The target is a Ner-type winged helix-turn-helix DNA-binding domain from Oceanospirillaceae, possibly part of a larger protein. The binder is a nanobody, numbered sequentially along its chain rather than by an antibody scheme. All structures and binding outcomes here come from computation, not from measurement.

Target sequence: MSKTISAHSVQDDWSRQRVLFAVRDKGISFAELARRHGYQNPRTLYNVFYAPYPKAQKIIADFLEVNPEEIWPSRYQAGFAA

Starting nanobody: QVQLVESGGGLVQAGGSLRLSCAASGFTFPITSMHWYRQAPGKEREWVAAIIVDDGDIHYADSVKGRFTISRDNAKNTVYLQMNSLKPEDTAVYYCNVLDEVEEYYFEPYWGQGTQVTVSA

Here is the predicted structure of the unmutated complex.
């Protein structure tokens, strides 16, 4: 239903740079985060920056100790059932 | 030569079905995901579905869940979109999309030319 009830646009999402910096600030590279989660090609995790990818969103959010809705509010609309 | 070629579009009555194909070839780095987008006249391009190569993970936009199925032929680097229970609002040019790695860990979207799907009432 209601994409129109979301107040959030892509502009409200964390930038790619903000996510990469936050992961590095926790002590590992983004590629290393991917490898720790079983991605043989760490490039796969980068797909999260270009399209909805709930598994990757959760991996990153869990590592950063925030909810994924905080990082990608445009992907989690108020009327949206997960 | 890099190519991303969609096919399978056409004219169909509401309630009908179509199967789209997208074949990728010539990419230097392995493709990590394959996506379908669509664009209706006068509207912005919208994401429809994705399949992640590494783990086979699949995601759909809410507007197509339960009606569309994305799948991939691992041997052919080809992705499919089976579209059932089609509605007039599904009318659009459907585009295949992958991420092309233009420098190490730097990606740009690469788009096919699109295939027209028209659903008549």
């Amino acid at each position: 239903m209601s994409k129109t009830i979301s107040a959030h646009s892509v502009q409200d999402d964390w930038s790619r740079q903000r996510v990469l910096f936050a992961v590095r600030d926790k002590g590992i590279s983004f590629a290393e985060l991917a490898r720790r989660h079983g991605y043989q090609n760490p490039r796969t995790l980068y797909n999260v920056f270009y399209a909805p990818y709930p598994k990757a969103q959760k991996i990153i959010a869990d590592f950063l100790e925030v909810n994924p809705e905080e990082i990608w509010p445009s992907r989690y609309q108020a009327g949206f059932a997960a | 030569q890099v190519q991303l070629v969609e096919s399978g579009g056409g004219l169909v009555q509401a309630g009908g079905s179509l199967r789209l194909s997208c074949a990728a070839s010539g990419f230097t780095f392995p493709i990590t995901s394959m996506h379908w987008y669509r664009q209706a006249p006068g509207k912005e391009r919208e994401w429809v579905a994705a399949i992640i190569v590494d783990d086979g993970d699949i995601h759909y936009a809410d507007s197509v869940k339960g009606r569309f199925t994305i799948s991939r032929d691992n041997a052919k680097n080809t992705v499919y979109l089976q579209m059932n229970s089609l509605k007039p609002e599904d009318t659009a040019v459907y585009y295949c999309n992958v991420l092309d790695e233009v420098e190490e860990y730097y990606f740009e979207p690469y788009w096919g030319q699109g295939t027209q799907v028209t659903v008549s009432a």

The site centres on a helical stretch of the target carrying Arg43, Thr44, Tyr46, Asn47 and Tyr50. Beside it lie Arg16 and the segment from Ala51 to Lys55.

## Mutant 1: L99I

The binder's Leu99, in CDR3, rests against the target's Asn47 and Tyr50. Can its isomer isoleucine do the same job?

Result: The mutant is predicted to bind far worse. Ile99 touches only Tyr50, the nanobody shifts, and its Phe107 loses a backbone hydrogen bond to Tyr50. Branching closer to the backbone probably fits this spot poorly.

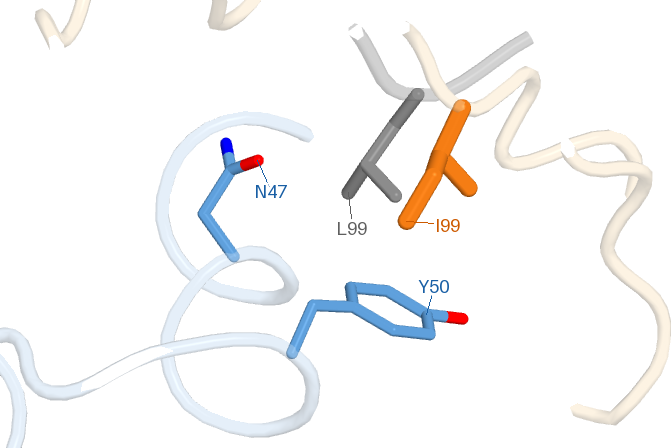
L99I near Asn47 and Tyr50, with the old side chain in gray, the new one in orange and target residues in blue. These views use one predicted model apiece and draw its polar contacts as dashes; the text follows the consensus of the predictions, so the two can differ.

## Mutant 2: S33Y and H59W

Ser33 in CDR1 hydrogen-bonds to the target's Asn47, while His59 in CDR2 lies against its Tyr53 and Pro54. What happens with large aromatics at both positions?

Result: The modelled interaction gets much weaker, and no reliable binding arrangement emerges. Crowding is plausible, though either replacement could be responsible.

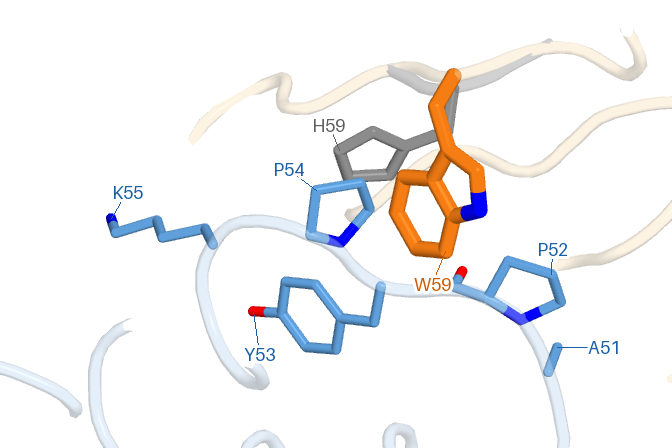
H59W, overlaid on the earlier design's pose, beside target residues Ala51 to Lys55.

## Mutant 3: T32H and D54P

Thr32 in CDR1 touches the target's Arg43 and Thr44 and hydrogen-bonds to Asn47. Asp54 in CDR2 touches Tyr39 and hydrogen-bonds to Thr44. How do histidine and proline compare?

Result: This pair underperforms in silico. His32 keeps only Arg43 and Pro54 only Thr44, with neither hydrogen bond surviving. The nanobody also shifts, breaking the salt bridge from its Glu101 to Arg43. These polar losses may explain the decline.

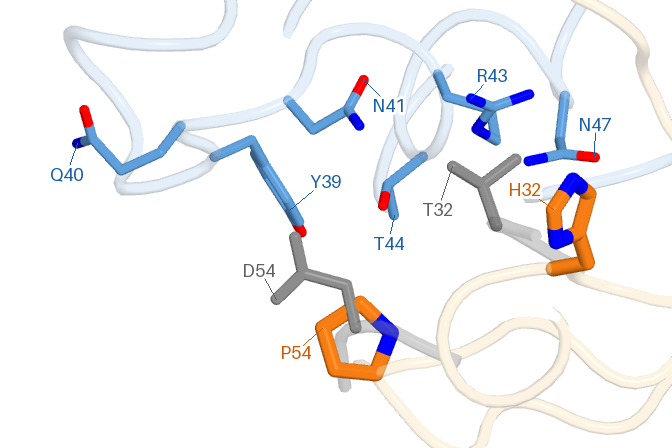
T32H and D54P near the target's Tyr39, Arg43, Thr44 and Asn47.

## Mutant 4: S33T

Threonine keeps the hydroxyl with which the binder's Ser33 bonds to the target's Asn47. Does its extra methyl group matter?

Result: The replacement is expected to reduce affinity sharply. Thr33 touches Asn47 without hydrogen-bonding to it, and the binder's Thr32 loses contact with Arg43. The methyl probably keeps the hydroxyl from lining up, suggesting little spare room.

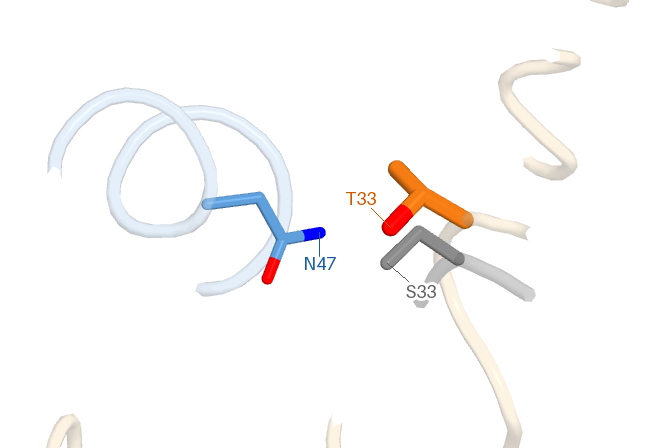
S33T beside the target's Asn47.

## Mutant 5: T32F

The binder's Thr32 sits against the target's Arg43 and Thr44 while bonding to Asn47. What does trading its hydroxyl for a phenyl ring do?

Result: The mutant is a far poorer predicted binder. Phe32 gives up those partners and meets the target's Asn41 instead. A small hydrogen-bonding side chain appears to suit this polar patch better than a bulky ring.

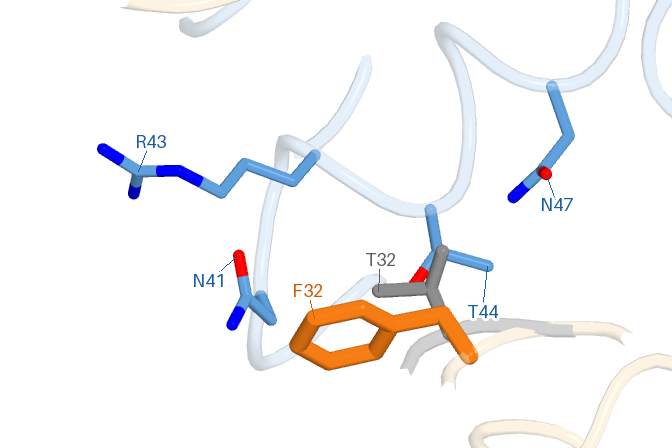
T32F with the target's Asn41, Arg43, Thr44 and Asn47.

## Mutant 6: F107I

Phe107 in CDR3 nestles among the target's Arg43, Tyr46 and Tyr50, and makes a backbone hydrogen bond with Tyr50. Will another hydrophobic residue serve?

Result: Predicted binding is much worse, and the model cannot place the nanobody with confidence. A flat ring likely matches the tyrosines and arginine in a way that branched isoleucine cannot.

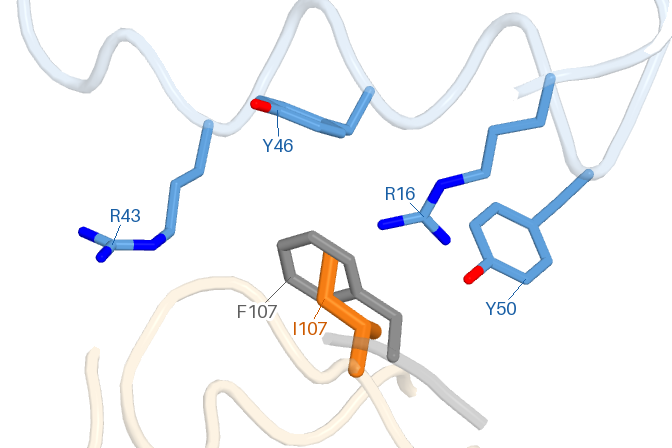
F107I near the target's Arg16, Arg43, Tyr46 and Tyr50.

## Mutant 7: E108R

Glu108 in CDR3 has no lasting contact with the target. Does reversing its charge make a difference?

Result: The mutant outperforms in silico and becomes the best design so far, so E108R is carried forward. Arg108 makes no lasting contact either, leaving the gain unexplained by the interface. An effect on the loop's shape is possible.

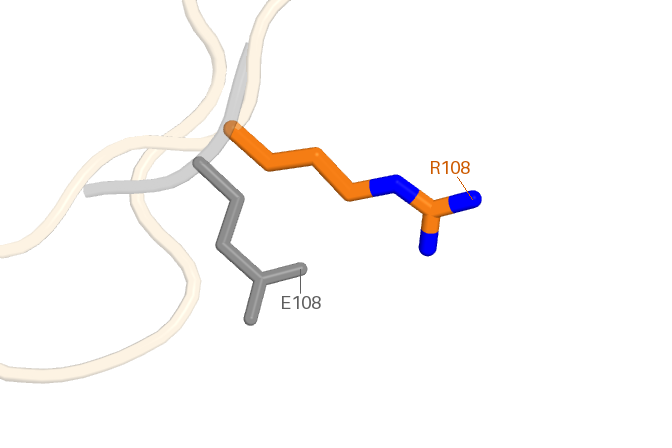
E108R, with no target residue close enough to be drawn.

## Mutant 8: F29G and D100Q

Neither Phe29 in CDR1 nor Asp100 in CDR3 touches the target consistently. What follows from removing the ring of one and the charge of the other?

Result: The modelled interaction gets much stronger, and both replacements join E108R in the best design so far. The new residues also stay off the target, but the binder's Pro30 now meets Arg43, His35 meets Ala51, and framework Trp47 reaches Pro54. Meanwhile, the binder's Thr32 leaves Thr44, and its Asp55 loses a salt bridge to Lys55. The loops may be settling differently, though neither replacement can be credited alone.

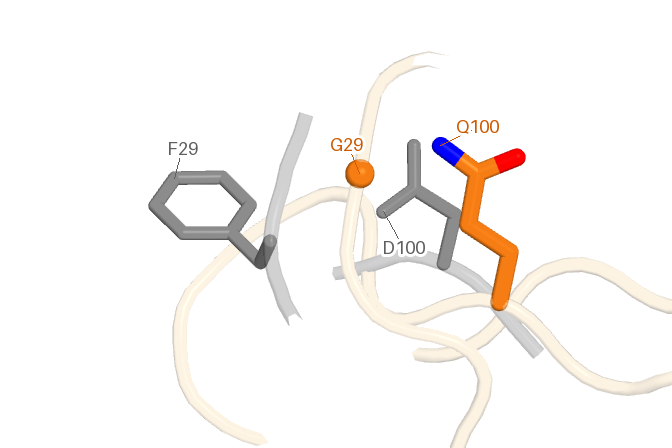
F29G and D100Q, with no target residue near enough to show.

## Mutant 9: D57Q and F107Y

In the best design so far, Asp57 in CDR2 forms a salt bridge with the target's Lys55, and Phe107 contacts its Arg43, Tyr46, Asn47 and Tyr50. How do a neutral amide and an added hydroxyl fare?

Result: Together they are expected to reduce affinity greatly. Gln57 merely touches Lys55, while Tyr107 trades packing against Arg43 for a hydrogen bond to that residue's backbone. The lost charge pair, the hydroxyl or both could be at fault.

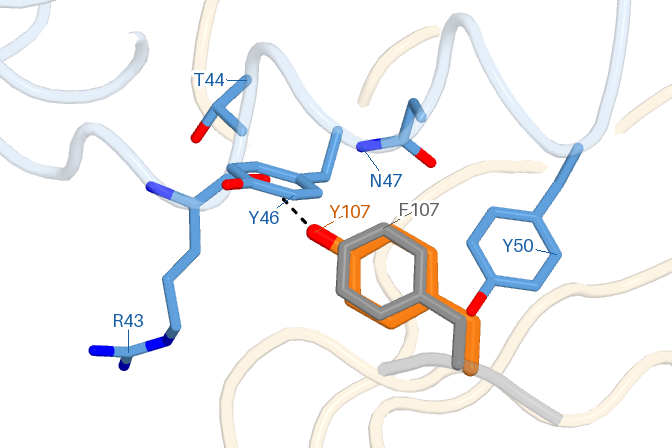
F107Y among the target's Arg43, Tyr46, Asn47 and Tyr50.

## Mutant 10: T32N and S33L

The binder's Thr32 and Ser33 both hydrogen-bond to the target's Asn47. Can asparagine and leucine take their places?

Result: This mutant is predicted to bind far worse and has no dependable pose. Leucine's side chain cannot hydrogen-bond, and both new residues are larger. That fits a need for small hydroxyl-bearing residues here, without separating the two effects.

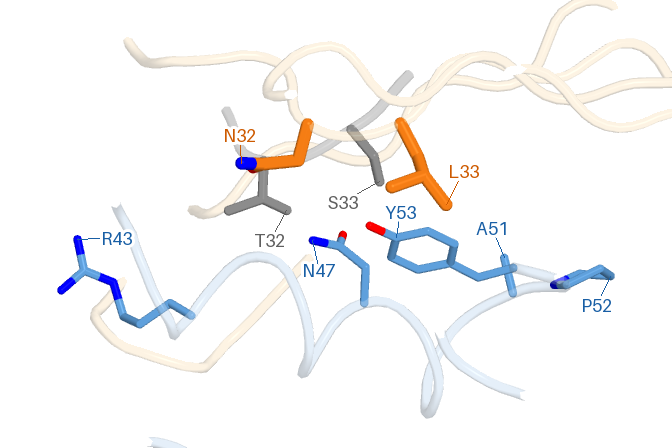
T32N and S33L near the target's Arg43, Asn47 and Tyr53.

## Mutant 11: I52K and H59V

In CDR2, Ile52 leans on the target's Tyr53, and His59 spans its Tyr53, Pro54 and Lys55. What do lysine and valine bring?

Result: The pair underperforms severely in silico, leaving the nanobody's placement uncertain. Lysine puts a charge where a nonpolar side chain met a ring, and valine has less reach than histidine. Either might undo the packing around Tyr53.

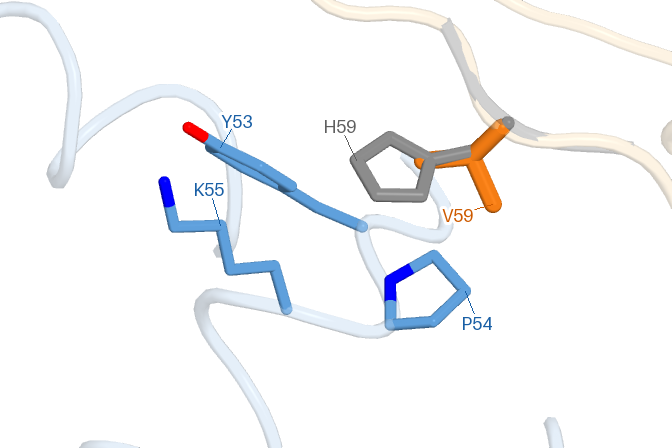
H59V, superimposed on the earlier design's pose, with the target's Tyr53, Pro54 and Lys55.

## Mutant 12: D54W and Y105D

The binder's Asp54 now forms a salt bridge with the target's Arg43 and hydrogen-bonds to Thr44. Tyr105 in CDR3 covers Pro42, Arg43 and Tyr46 and makes a backbone hydrogen bond with Arg16. What if the first becomes aromatic and the second acidic?

Result: The modelled interaction gets weaker. Trp54 lies against Asn41, Arg43 and Thr44 without the polar bonds. Asp105 keeps the Arg16 bond but packs only against Tyr46, and the contacts gained in mutant 8 disappear. Lost charge pairing and lost ring surface may both contribute.

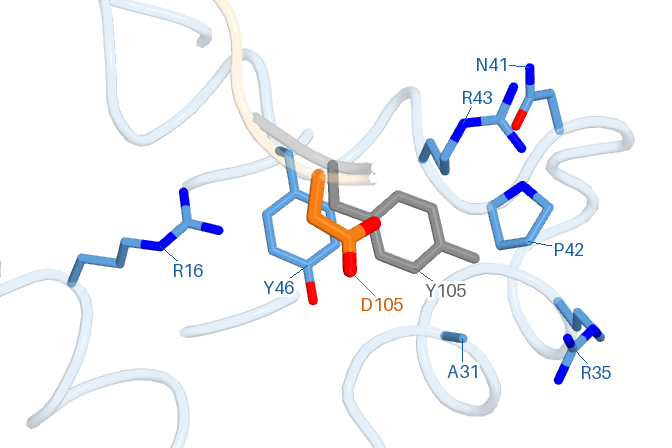
Y105D near the target's Arg16, Pro42, Arg43 and Tyr46.

## Mutant 13: P30W and E101D

Pro30 in CDR1 touches the target's Arg43, to which Glu101 in CDR3 makes a salt bridge. How does Arg43 take to a bigger ring and a shorter acid?

Result: The mutant is a poorer predicted binder. Asp101 preserves its salt bridge, but Trp30 finds no steady partner, and the binder's Asp54 loses its own bridge to Arg43. The arrangement around the arginine seems disturbed, by one replacement or both.

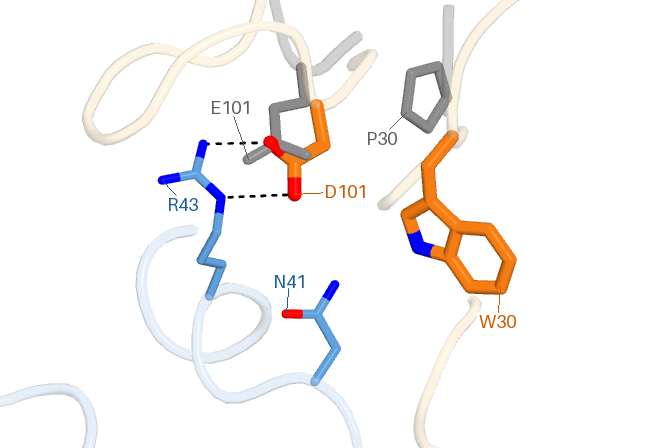
P30W and E101D beside the target's Asn41 and Arg43.

## Mutant 14: I52W and D57Y

The binder's Ile52 contacts the target's Tyr53, and its Asp57 pairs with Lys55. What is the effect of aromatics at these CDR2 positions?

Result: Expected affinity drops steeply, and no convincing complex is modelled. Tryptophan may be too large, and tyrosine cannot supply the negative charge for Lys55, but their shares are unknown.

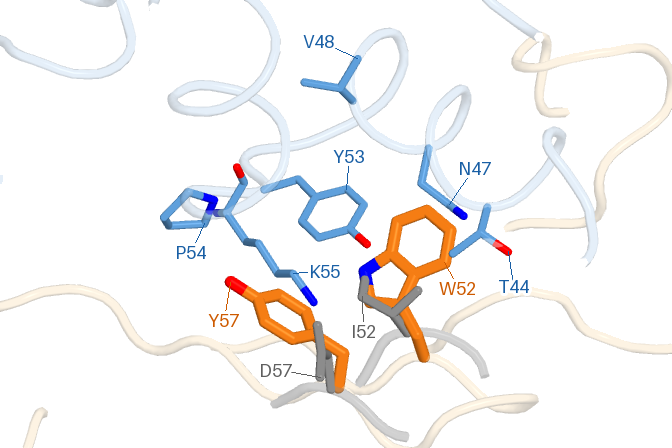
I52W and D57Y, laid over the earlier design's pose, near the target's Asn47, Tyr53, Pro54 and Lys55.

## Mutant 15: F107D

The binder's Phe107 sits among the target's Arg43, Tyr46, Asn47 and Tyr50. Could an acid pair with the arginine from here?

Result: The mutant is predicted to bind much worse, with no trustworthy pose. Aspartate sheds the ring's packing surface and probably pays a price for burying its charge beside the tyrosines.

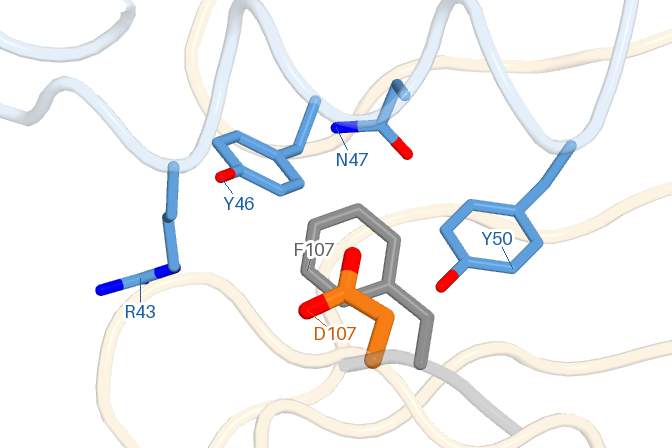
F107D with the target's Arg43, Tyr46, Asn47 and Tyr50.

## Mutant 16: Y105K and F107N

The binder's Tyr105 and Phe107 both press on the target's Arg43 and Tyr46, with backbone hydrogen bonds to Arg16 and Tyr50 respectively. How does CDR3 manage with lysine and asparagine?

Result: The mutant underperforms in silico. Both backbone bonds persist, but Lys105 packs only against Tyr46 and Asn107 only against Tyr50. The binder's Glu103 and Tyr106 gain backbone hydrogen bonds with Arg43, which may partly offset the missing rings.

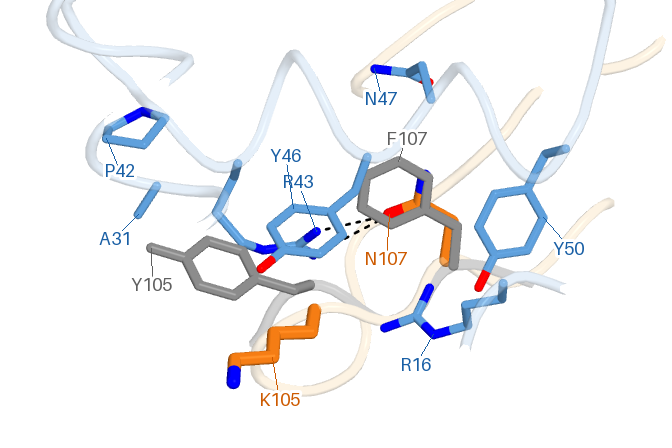
Y105K and F107N near the target's Arg16, Arg43, Tyr46 and Tyr50.

## Mutant 17: Y105F

The binder's Tyr105 lies over the target's Pro42, Arg43 and Tyr46, with a backbone bond to Arg16. Does its hydroxyl count?

Result: Predicted binding is essentially unchanged, and the replacement is not carried forward. Phe105 makes the same contacts, suggesting that the hydroxyl adds little.

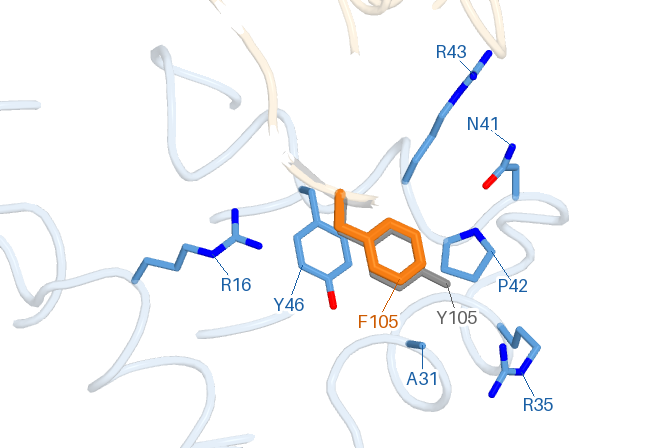
Y105F beside the target's Arg16, Pro42, Arg43 and Tyr46.

## The overall best design

Mutant 8, carrying F29G, D100Q and E108R, is the best overall. It is predicted to bind far better than the starting nanobody, with a confidently modelled interface.

Final sequence: QVQLVESGGGLVQAGGSLRLSCAASGFTGPITSMHWYRQAPGKEREWVAAIIVDDGDIHYADSVKGRFTISRDNAKNTVYLQMNSLKPEDTAVYYCNVLQEVEEYYFRPYWGQGTQVTVSA

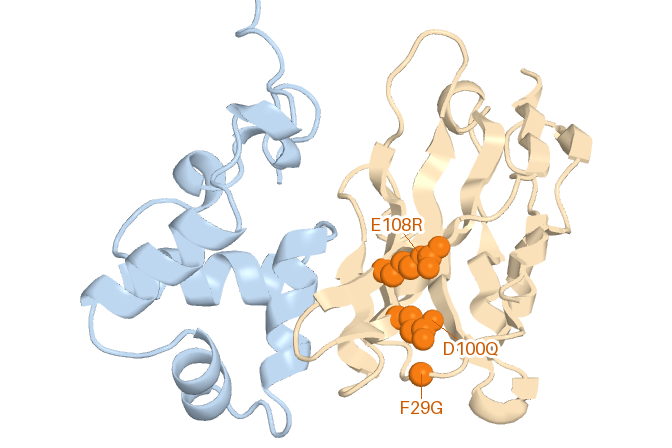
The final complex, with the target in pale blue, the binder in pale orange and the changed side chains as orange spheres.

## What this target wants

The predictions favor small hydroxyl-bearing residues, Thr32 and Ser33, facing the target's Asn47. In CDR3 they favor Leu99 against the target's Tyr50, Phe107 among its Arg43, Tyr46 and Tyr50, and either tyrosine or phenylalanine at binder position 105.

The best design also offers acids to the target's positive residues, Asp54 and Glu101 to Arg43 and Asp57 to Lys55, and packs Ile52 and His59 against the target's Tyr53. These positions were changed only in paired replacements, so their individual importance is less certain.

The models argue against extra bulk at binder positions 32 and 33, against giving up the phenylalanine at 107, and against assuming that a near match such as isoleucine for leucine is harmless. The predicted gains come from loop residues that make no steady contact, so the favored approach is to preserve the contacting side chains and vary their neighbors.